# Reshaping a nanobody against a Bacillaceae MerR-type regulator

The target was a MerR-type regulator from Bacillaceae, possibly a single domain of it.

Target sequence: ATLSLGLLETSNQGLDEEHQENEFEQITDAVNTFIYSIYDVRDDNREERQKDAELVVTKDMMERFFPETEEETTLSMEYRIKDINIYPSVEKESALVVFEGSTVNLNNGQREDNRITVEAFLQNEGEKWIVNDFKQIHAETLGS

Starting nanobody, numbered sequentially rather than by an antibody scheme: EVQLVESGGGLVQAGGSLRLSCVASGITDDLFGMAWYRQPPGNERDWVATILAGKTDYADSVKGRFTVSRDNAKNTLYLQMNSLEPEDTATYYCWDILRHIWGQGTLVTVSS

Every structure and binding effect described here was computed, not measured.

## 1. Gly33→Tyr

According to the prediction, Gly33→Tyr made the binder worse at holding the target. In CDR1, glycine had made no lasting contact, whereas tyrosine met the target's Val41 and hydrogen-bonded to the Met77 backbone. Elsewhere, however, the binder let go of target Phe65, Glu112 and a hydrogen bond with Arg46. Accommodating the ring may have cost more than it returned in this setting, and the starting design remained the parent sequence.

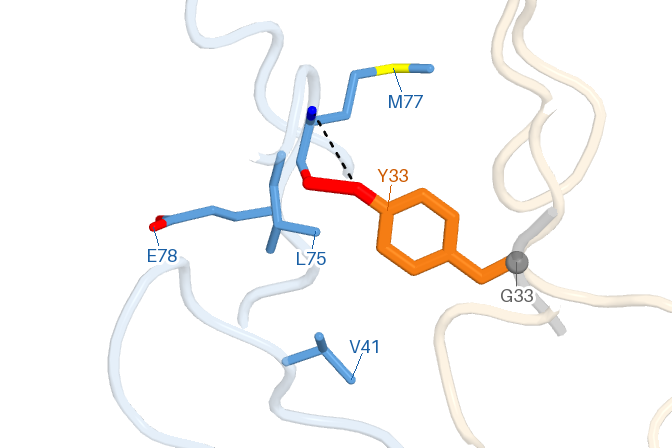
Gly33→Tyr beside target Val41, Leu75 and Met77, with the old side chain gray, the new one orange and target residues blue. These views use one predicted model apiece and draw its polar contacts as dashes; the discussion ignores those that don't recur across predictions.

## 2. Lys55→Leu

With Lys55→Leu, the predicted association with the target seemed to hold. The CDR2 lysine had lain against the target's strand residues Met77, Thr103 and Glu112. Leucine kept these and added Gln110, while binder Tyr37 and Asp57 lost contacts. The position apparently had little need of a positive charge, but the replacement was not kept.

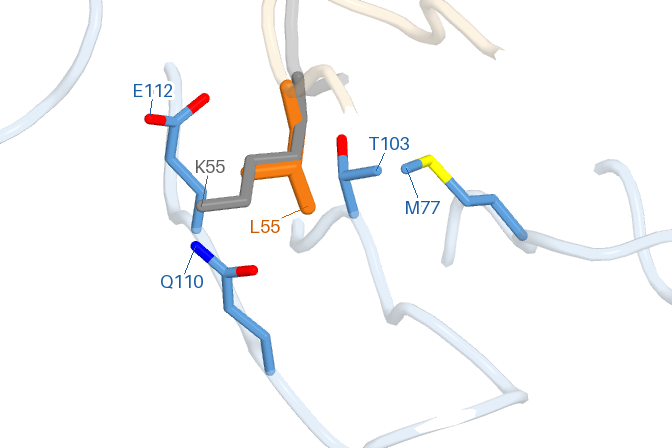
Lys55→Leu among target Met77, Thr103, Gln110 and Glu112.

## 3. Asp29→Asn/Phe32→Met/Trp95→Leu

Once Asp29→Asn/Phe32→Met/Trp95→Leu was introduced, the modelled interaction weakened sharply. Neutral Asn29 gave up aspartate's salt bridge to the target's Arg64 and its contacts with Phe65 and Phe134. In CDR3, Leu95 only grazed target Thr73, where tryptophan had covered both Thr73 and Leu75. Met32 preserved the contacts with target Tyr39 and Tyr79. The losses point toward positions 29 and 95, though no single replacement could be blamed.

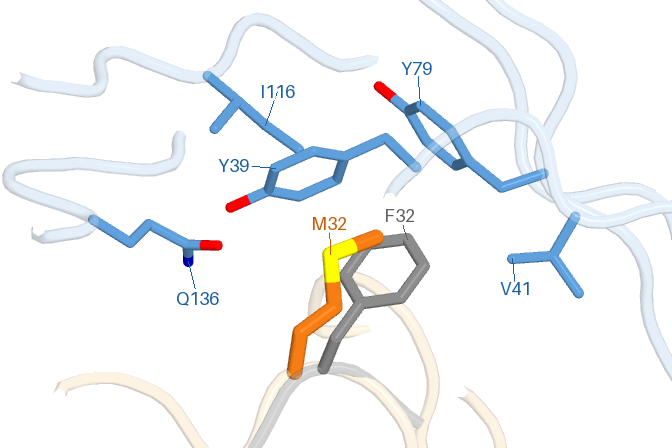
Phe32→Met near target Tyr39, Val41 and Tyr79.

## 4. Thr50→Gly/Leu52→Gln/Arg99→Asn

The Thr50→Gly/Leu52→Gln/Arg99→Asn mutant's predicted grip was far looser than before, and it could not be placed reliably on the target. In the parent sequence, Thr50 had hydrogen-bonded to target Ser76, Leu52 had covered the Met77–Tyr79 strand, and Arg99 had made hydrogen bonds with target Arg46 and Arg64. Disturbing CDR2 and CDR3 together probably removed too much support.

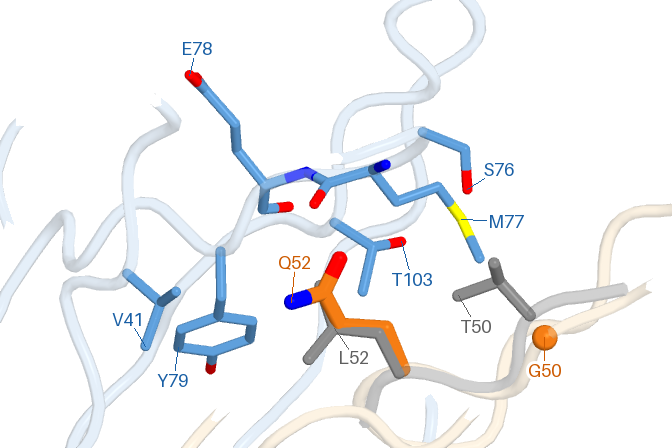
Leu52→Gln and Thr50→Gly, laid onto the parent pose, by target Ser76, Met77, Glu78 and Tyr79.

## 5. Asp29→Glu

As a result of Asp29→Glu, predicted affinity toward the target was gained. Glutamate kept the same salt bridge to the target's helical Arg64 and the same contacts with Phe65 and Phe134, so its own partners did not explain the gain. Its extra methylene may have let the binder settle differently, since Val2, Ile97 and Leu98 newly engaged target Arg64, Leu75 and Arg49, respectively. This mutant became the parent sequence.

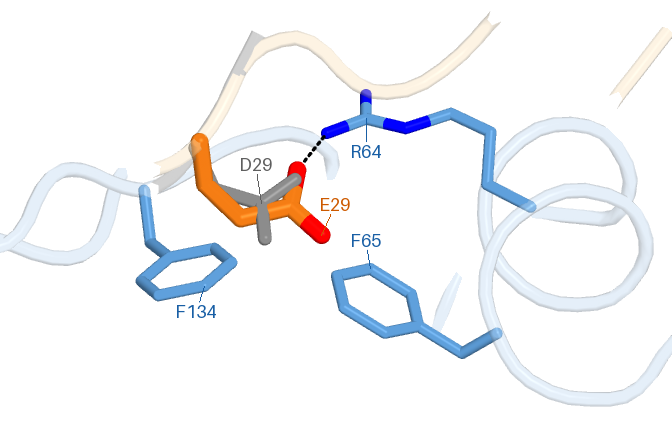
Asp29→Glu with target Arg64, Phe65 and Phe134.

## 6. Ala53→His/Gly54→Ser/Lys55→Met

Next to the parent sequence, the Ala53→His/Gly54→Ser/Lys55→Met mutant was predicted to bind better. His53 added the target's Tyr39 to alanine's contact with Tyr79. Ser54 hydrogen-bonded to target Glu112 and Thr141, where glycine had offered nothing steady. Flexible, nonpolar Met55 spread beyond target Met77 and Thr103 to Asn105 and Gln110–Glu112.

CDR2 thus seemed to fit the strands more fully, although binder Phe32 lost its contact with Tyr79. The credit could not be divided, and all three replacements were carried forward.

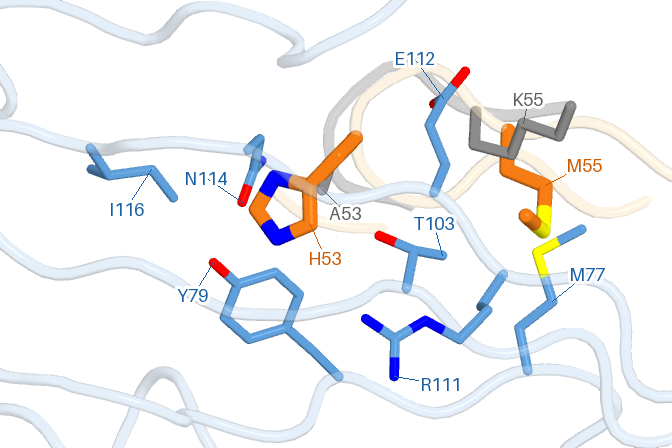
Lys55→Met and Ala53→His against target Met77, Tyr79, Thr103 and Glu112.

## 7. Gly33→Tyr/Ile97→Leu/His100→Lys

According to the prediction, Gly33→Tyr/Ile97→Leu/His100→Lys made the binder better at holding the target. Tyr33 filled the space by the target's Val41, Leu75 and Met77, again bonding to the Met77 backbone. Leu97 rested against target Leu75, which isoleucine had only brushed. Lys100 retained histidine's contacts with target Arg46 and Thr69 and reached along the acidic loop, bonding to the Glu71 backbone and forming a salt bridge with Glu72.

These gains apparently outweighed the like charge of nearby Arg46 and lost contacts with target Ser76. Tyr33 had hurt on its own in mutant 1, so either its surroundings now suited it or its companions compensated. This mutant became the parent sequence.

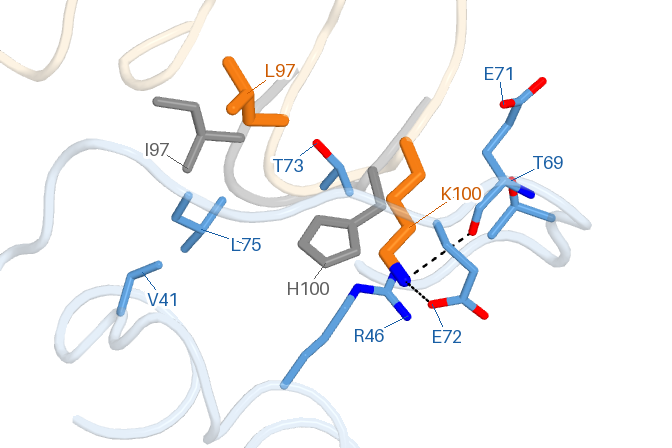
His100→Lys and Ile97→Leu near target Arg46, Thr69, Glu71, Glu72 and Leu75.

## 8. Gly26→Ala/Met55→Asp/Thr56→Asn

With Gly26→Ala/Met55→Asp/Thr56→Asn, the predicted association deteriorated severely, leaving no dependable model of the complex. Gly26 and Thr56 had been marginal to the interface, while Met55 had lain broadly across the target's strands. The likeliest cause was aspartate at 55, a short acid set beside the target's nonpolar Met77 and acidic Glu112.

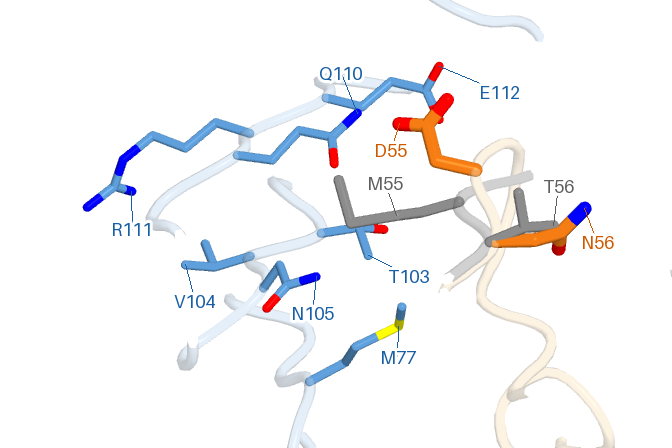
Met55→Asp and Thr56→Asn, laid onto the parent pose, by target Met77, Thr103, Asn105 and Glu112.

## 9. Thr28→Leu

Once Thr28→Leu was introduced, the modelled interaction persisted essentially unaltered. This CDR1 threonine had hydrogen-bonded to the target's Arg64 in the starting design but by now only skimmed it, and leucine found no stable partner. Little seemed to be at stake here, and threonine stayed.

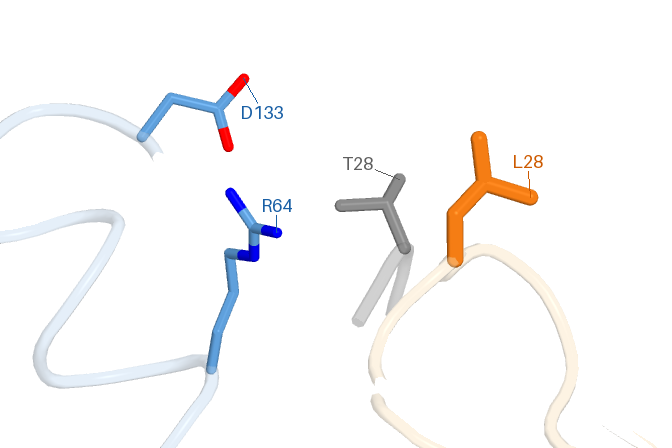
Thr28→Leu near target Arg64 and Asp133.

## 10. Leu52→Asp

The Leu52→Asp mutant's predicted grip was much looser than before, with no trustworthy binding arrangement. Leucine had sat against the target's Met77, Glu78 and Thr103. Aspartate presumably lost that nonpolar cover while bringing a charge, costly to strip of water, close to another acid. Because the replacement came alone, the damage could be assigned to position 52.

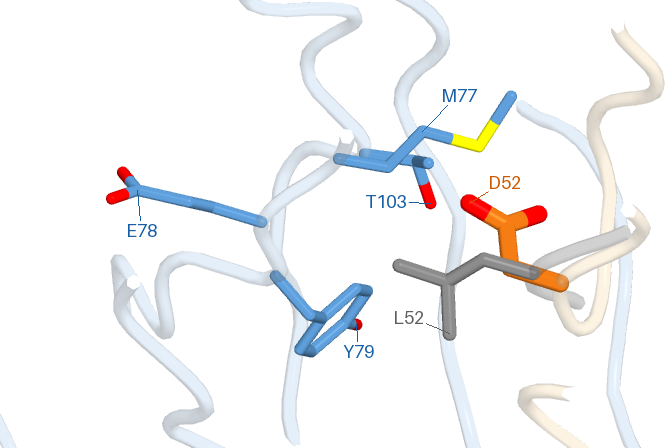
Leu52→Asp, laid onto the parent pose, over target Met77, Glu78, Tyr79 and Thr103.

## 11. Ile27→Phe/Tyr33→Leu/Ser54→Asp

As a result of Ile27→Phe/Tyr33→Leu/Ser54→Asp, much predicted affinity was lost, and the binder's placement became uncertain. Ile27 had been peripheral. Leucine at 33 removed the ring that had met the target's Val41, Leu75 and Met77, and aspartate at 54 put an acid where serine had bonded to target Glu112. Poorer filling and charge repulsion were both plausible causes.

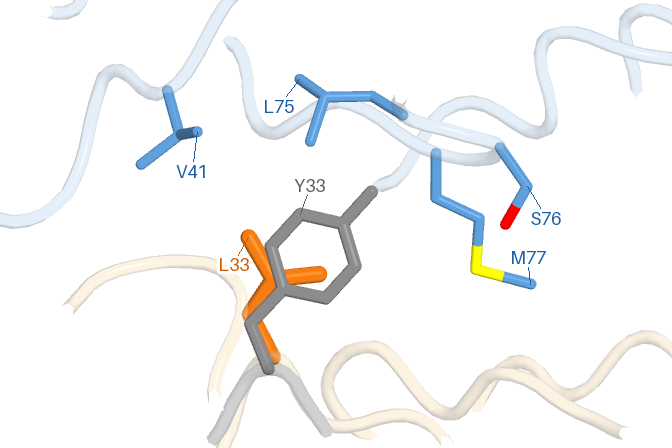
Tyr33→Leu beside target Val41, Leu75, Ser76 and Met77.

## 12. Leu52→Val/Asp57→Tyr/Leu98→Gly

Next to the parent sequence, the Leu52→Val/Asp57→Tyr/Leu98→Gly mutant was predicted to bind far worse, and no convincing complex emerged. Valine shortened the side chain facing the target's Met77, bulky tyrosine replaced a hydrogen-bond partner of target Asn105, and glycine removed the side chain touching target Val41. Any of these could have contributed.

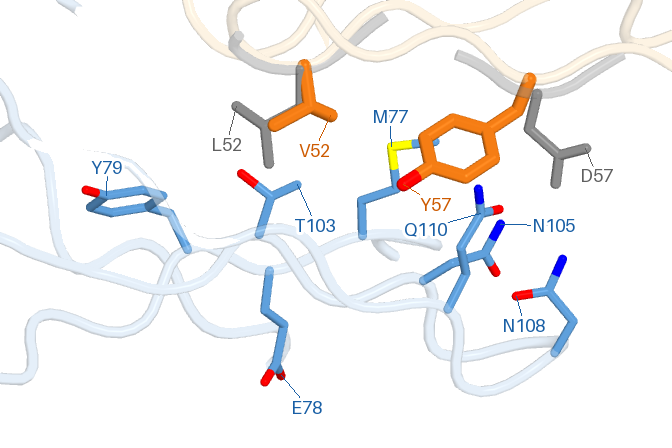
Asp57→Tyr and Leu52→Val, laid onto the parent pose, near target Met77, Glu78, Thr103 and Asn105.

## 13. Glu29→Val

According to the prediction, Glu29→Val made the binder no better or worse at holding the target. Yet valine lost the salt bridge to the target's Arg64 and the contacts with Phe65 and Phe134, so the contacts did not explain the result. Perhaps the enlarged CDR2 and CDR3 footprints had made position 29 dispensable. The parent sequence kept glutamate.

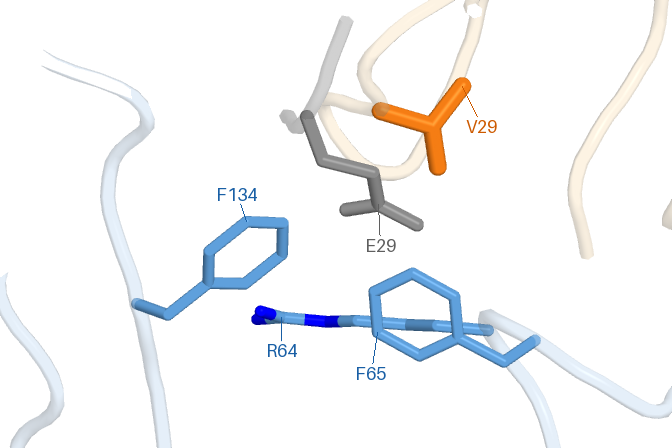
Glu29→Val with target Arg64, Phe65 and Phe134.

## 14. Tyr33→Glu/Leu52→Arg/Arg99→Lys

With Tyr33→Glu/Leu52→Arg/Arg99→Lys, the predicted association deteriorated greatly. Glu33 still bonded to the target's Met77 backbone and added a bond to Ser76, but abandoned Val41 and Leu75. Arg52 bonded to the target's Tyr39 backbone, while neighboring binder His53 lost both target tyrosines. Lys99 stayed against target Pro67 but lacked arginine's bond to the Arg64 backbone. New hydrogen bonds apparently could not pay for placing charges on a largely nonpolar patch.

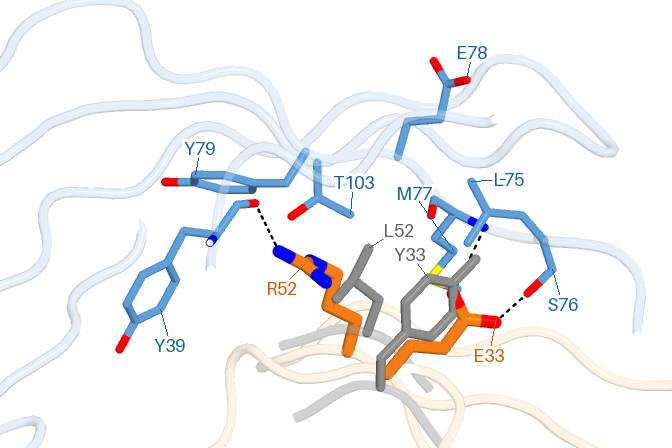
Leu52→Arg and Tyr33→Glu among target Tyr39, Leu75, Ser76, Met77 and Tyr79.

## 15. Tyr33→Phe/Leu52→Tyr/Lys100→Arg

Once Tyr33→Phe/Leu52→Tyr/Lys100→Arg was introduced, the modelled interaction persisted at about the same strength. Phe33 kept the target's Leu75 and Met77 but lost Val41 and the backbone hydrogen bond. Tyr52 held leucine's partners and added target Tyr79, and Arg100 preserved the salt bridge to target Glu72. Each replacement retained the broad character of its position, which probably explained the tolerance, although gains and losses may have cancelled. None was adopted.

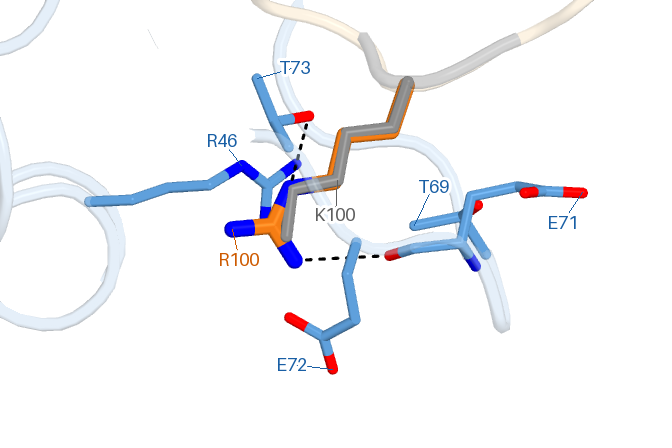
Lys100→Arg with target Arg46, Thr69, Glu71, Glu72 and Thr73.

## 16. Ser54→Val/Asp57→Ile/Arg99→Gly

The Ser54→Val/Asp57→Ile/Arg99→Gly mutant's predicted grip was far looser than before, and its position on the target was unresolved. Ser54, Asp57 and Arg99 had hydrogen-bonded to the target's Glu112, Asn105 and Arg64 backbone, respectively. None of the new side chains could do so, which suggests that these polar links mattered collectively.

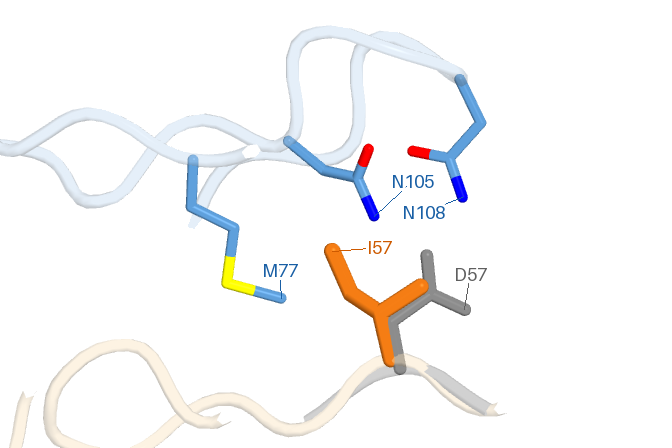
Asp57→Ile, laid onto the parent pose, near target Met77, Asn105 and Asn108.

## 17. Phe32→Ser/Trp95→Leu/Leu98→Asn

As a result of Phe32→Ser/Trp95→Leu/Leu98→Asn, predicted affinity was lost by a wide margin. Ser32 no longer reached the target's Ile38 and Tyr39, Leu95 lost tryptophan's contact with target Glu71, and Asn98 only grazed Val41 and its neighbors. Binder Lys100 also slipped from Glu71. Smaller or more polar side chains probably left the interface underfilled.

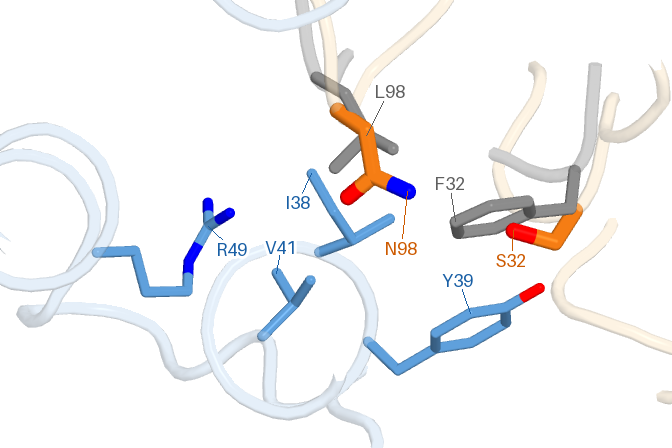
Leu98→Asn and Phe32→Ser by target Ile38, Tyr39, Val41 and Arg49.

## 18. Phe32→Val

Next to the parent sequence, the Phe32→Val mutant was predicted to bind worse. Phenylalanine had leaned against the target's helical Ile38 and Tyr39, whereas valine made no lasting contact. Being nonpolar was apparently insufficient without the reach to meet the helix, and phenylalanine stayed.

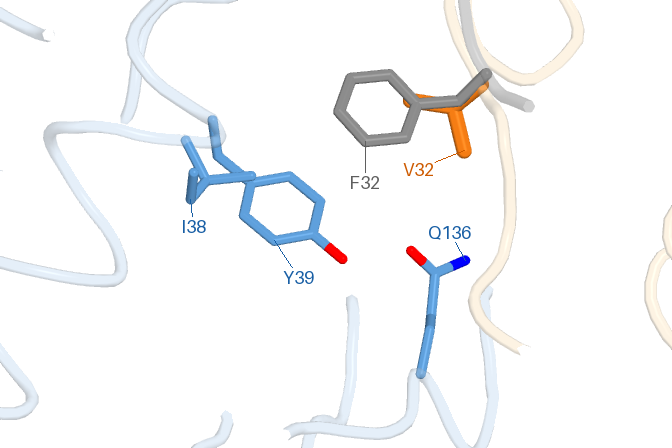
Phe32→Val near target Ile38, Tyr39 and Gln136.

## The final design and what the target wants

The best design was mutant 7, carrying Asp29→Glu/Gly33→Tyr/Ala53→His/Gly54→Ser/Lys55→Met/Ile97→Leu/His100→Lys. It was predicted to bind far better than the starting nanobody, with a confidently modelled interface.

Final sequence: EVQLVESGGGLVQAGGSLRLSCVASGITEDLFYMAWYRQPPGNERDWVATILHSMTDYADSVKGRFTVSRDNAKNTLYLQMNSLEPEDTATYYCWDLLRKIWGQGTLVTVSS

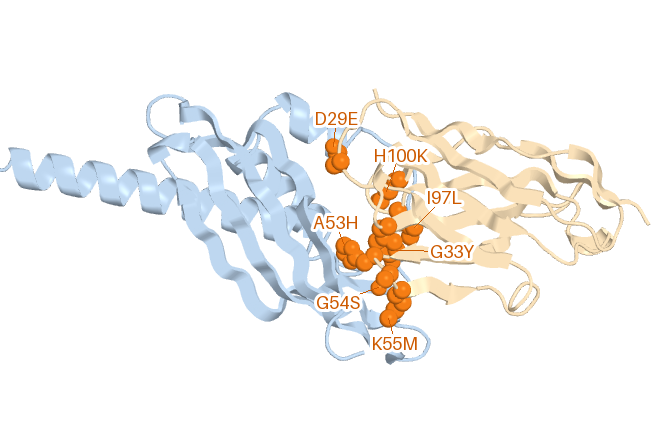
The whole final complex, with the target pale blue, the binder pale orange and side chains that differ from the start as orange spheres.

The predictions favored substantial, uncharged side chains over the target's Ile38, Tyr39, Val41, Leu75 and Met77. Single replacements gave the clearest evidence, supporting a long reach at binder position 32 and leucine over aspartate at 52, where tyrosine was also tolerated in combination. Grouped replacements supported methionine at 55, histidine at 53, tryptophan at 95 and leucines at 97 and 98. An aromatic ring at 33 suited the later design, though not the starting one.

Around this core, the predictions favored matched polar partners: binder Ser54 for target Glu112, Asp57 for Asn105, Arg99 for the Arg64 backbone, and lysine or arginine at 100 for the Glu71–Glu72 loop. Glutamate at 29 helped early but later proved replaceable, as did threonine at 28.

The predictions argued against charges at binder positions 33 and 52, acids at 54 or 55 beside the target's Glu112, shrinking the side chains at 32, 95 and 98, and removing several hydrogen-bonding side chains at once.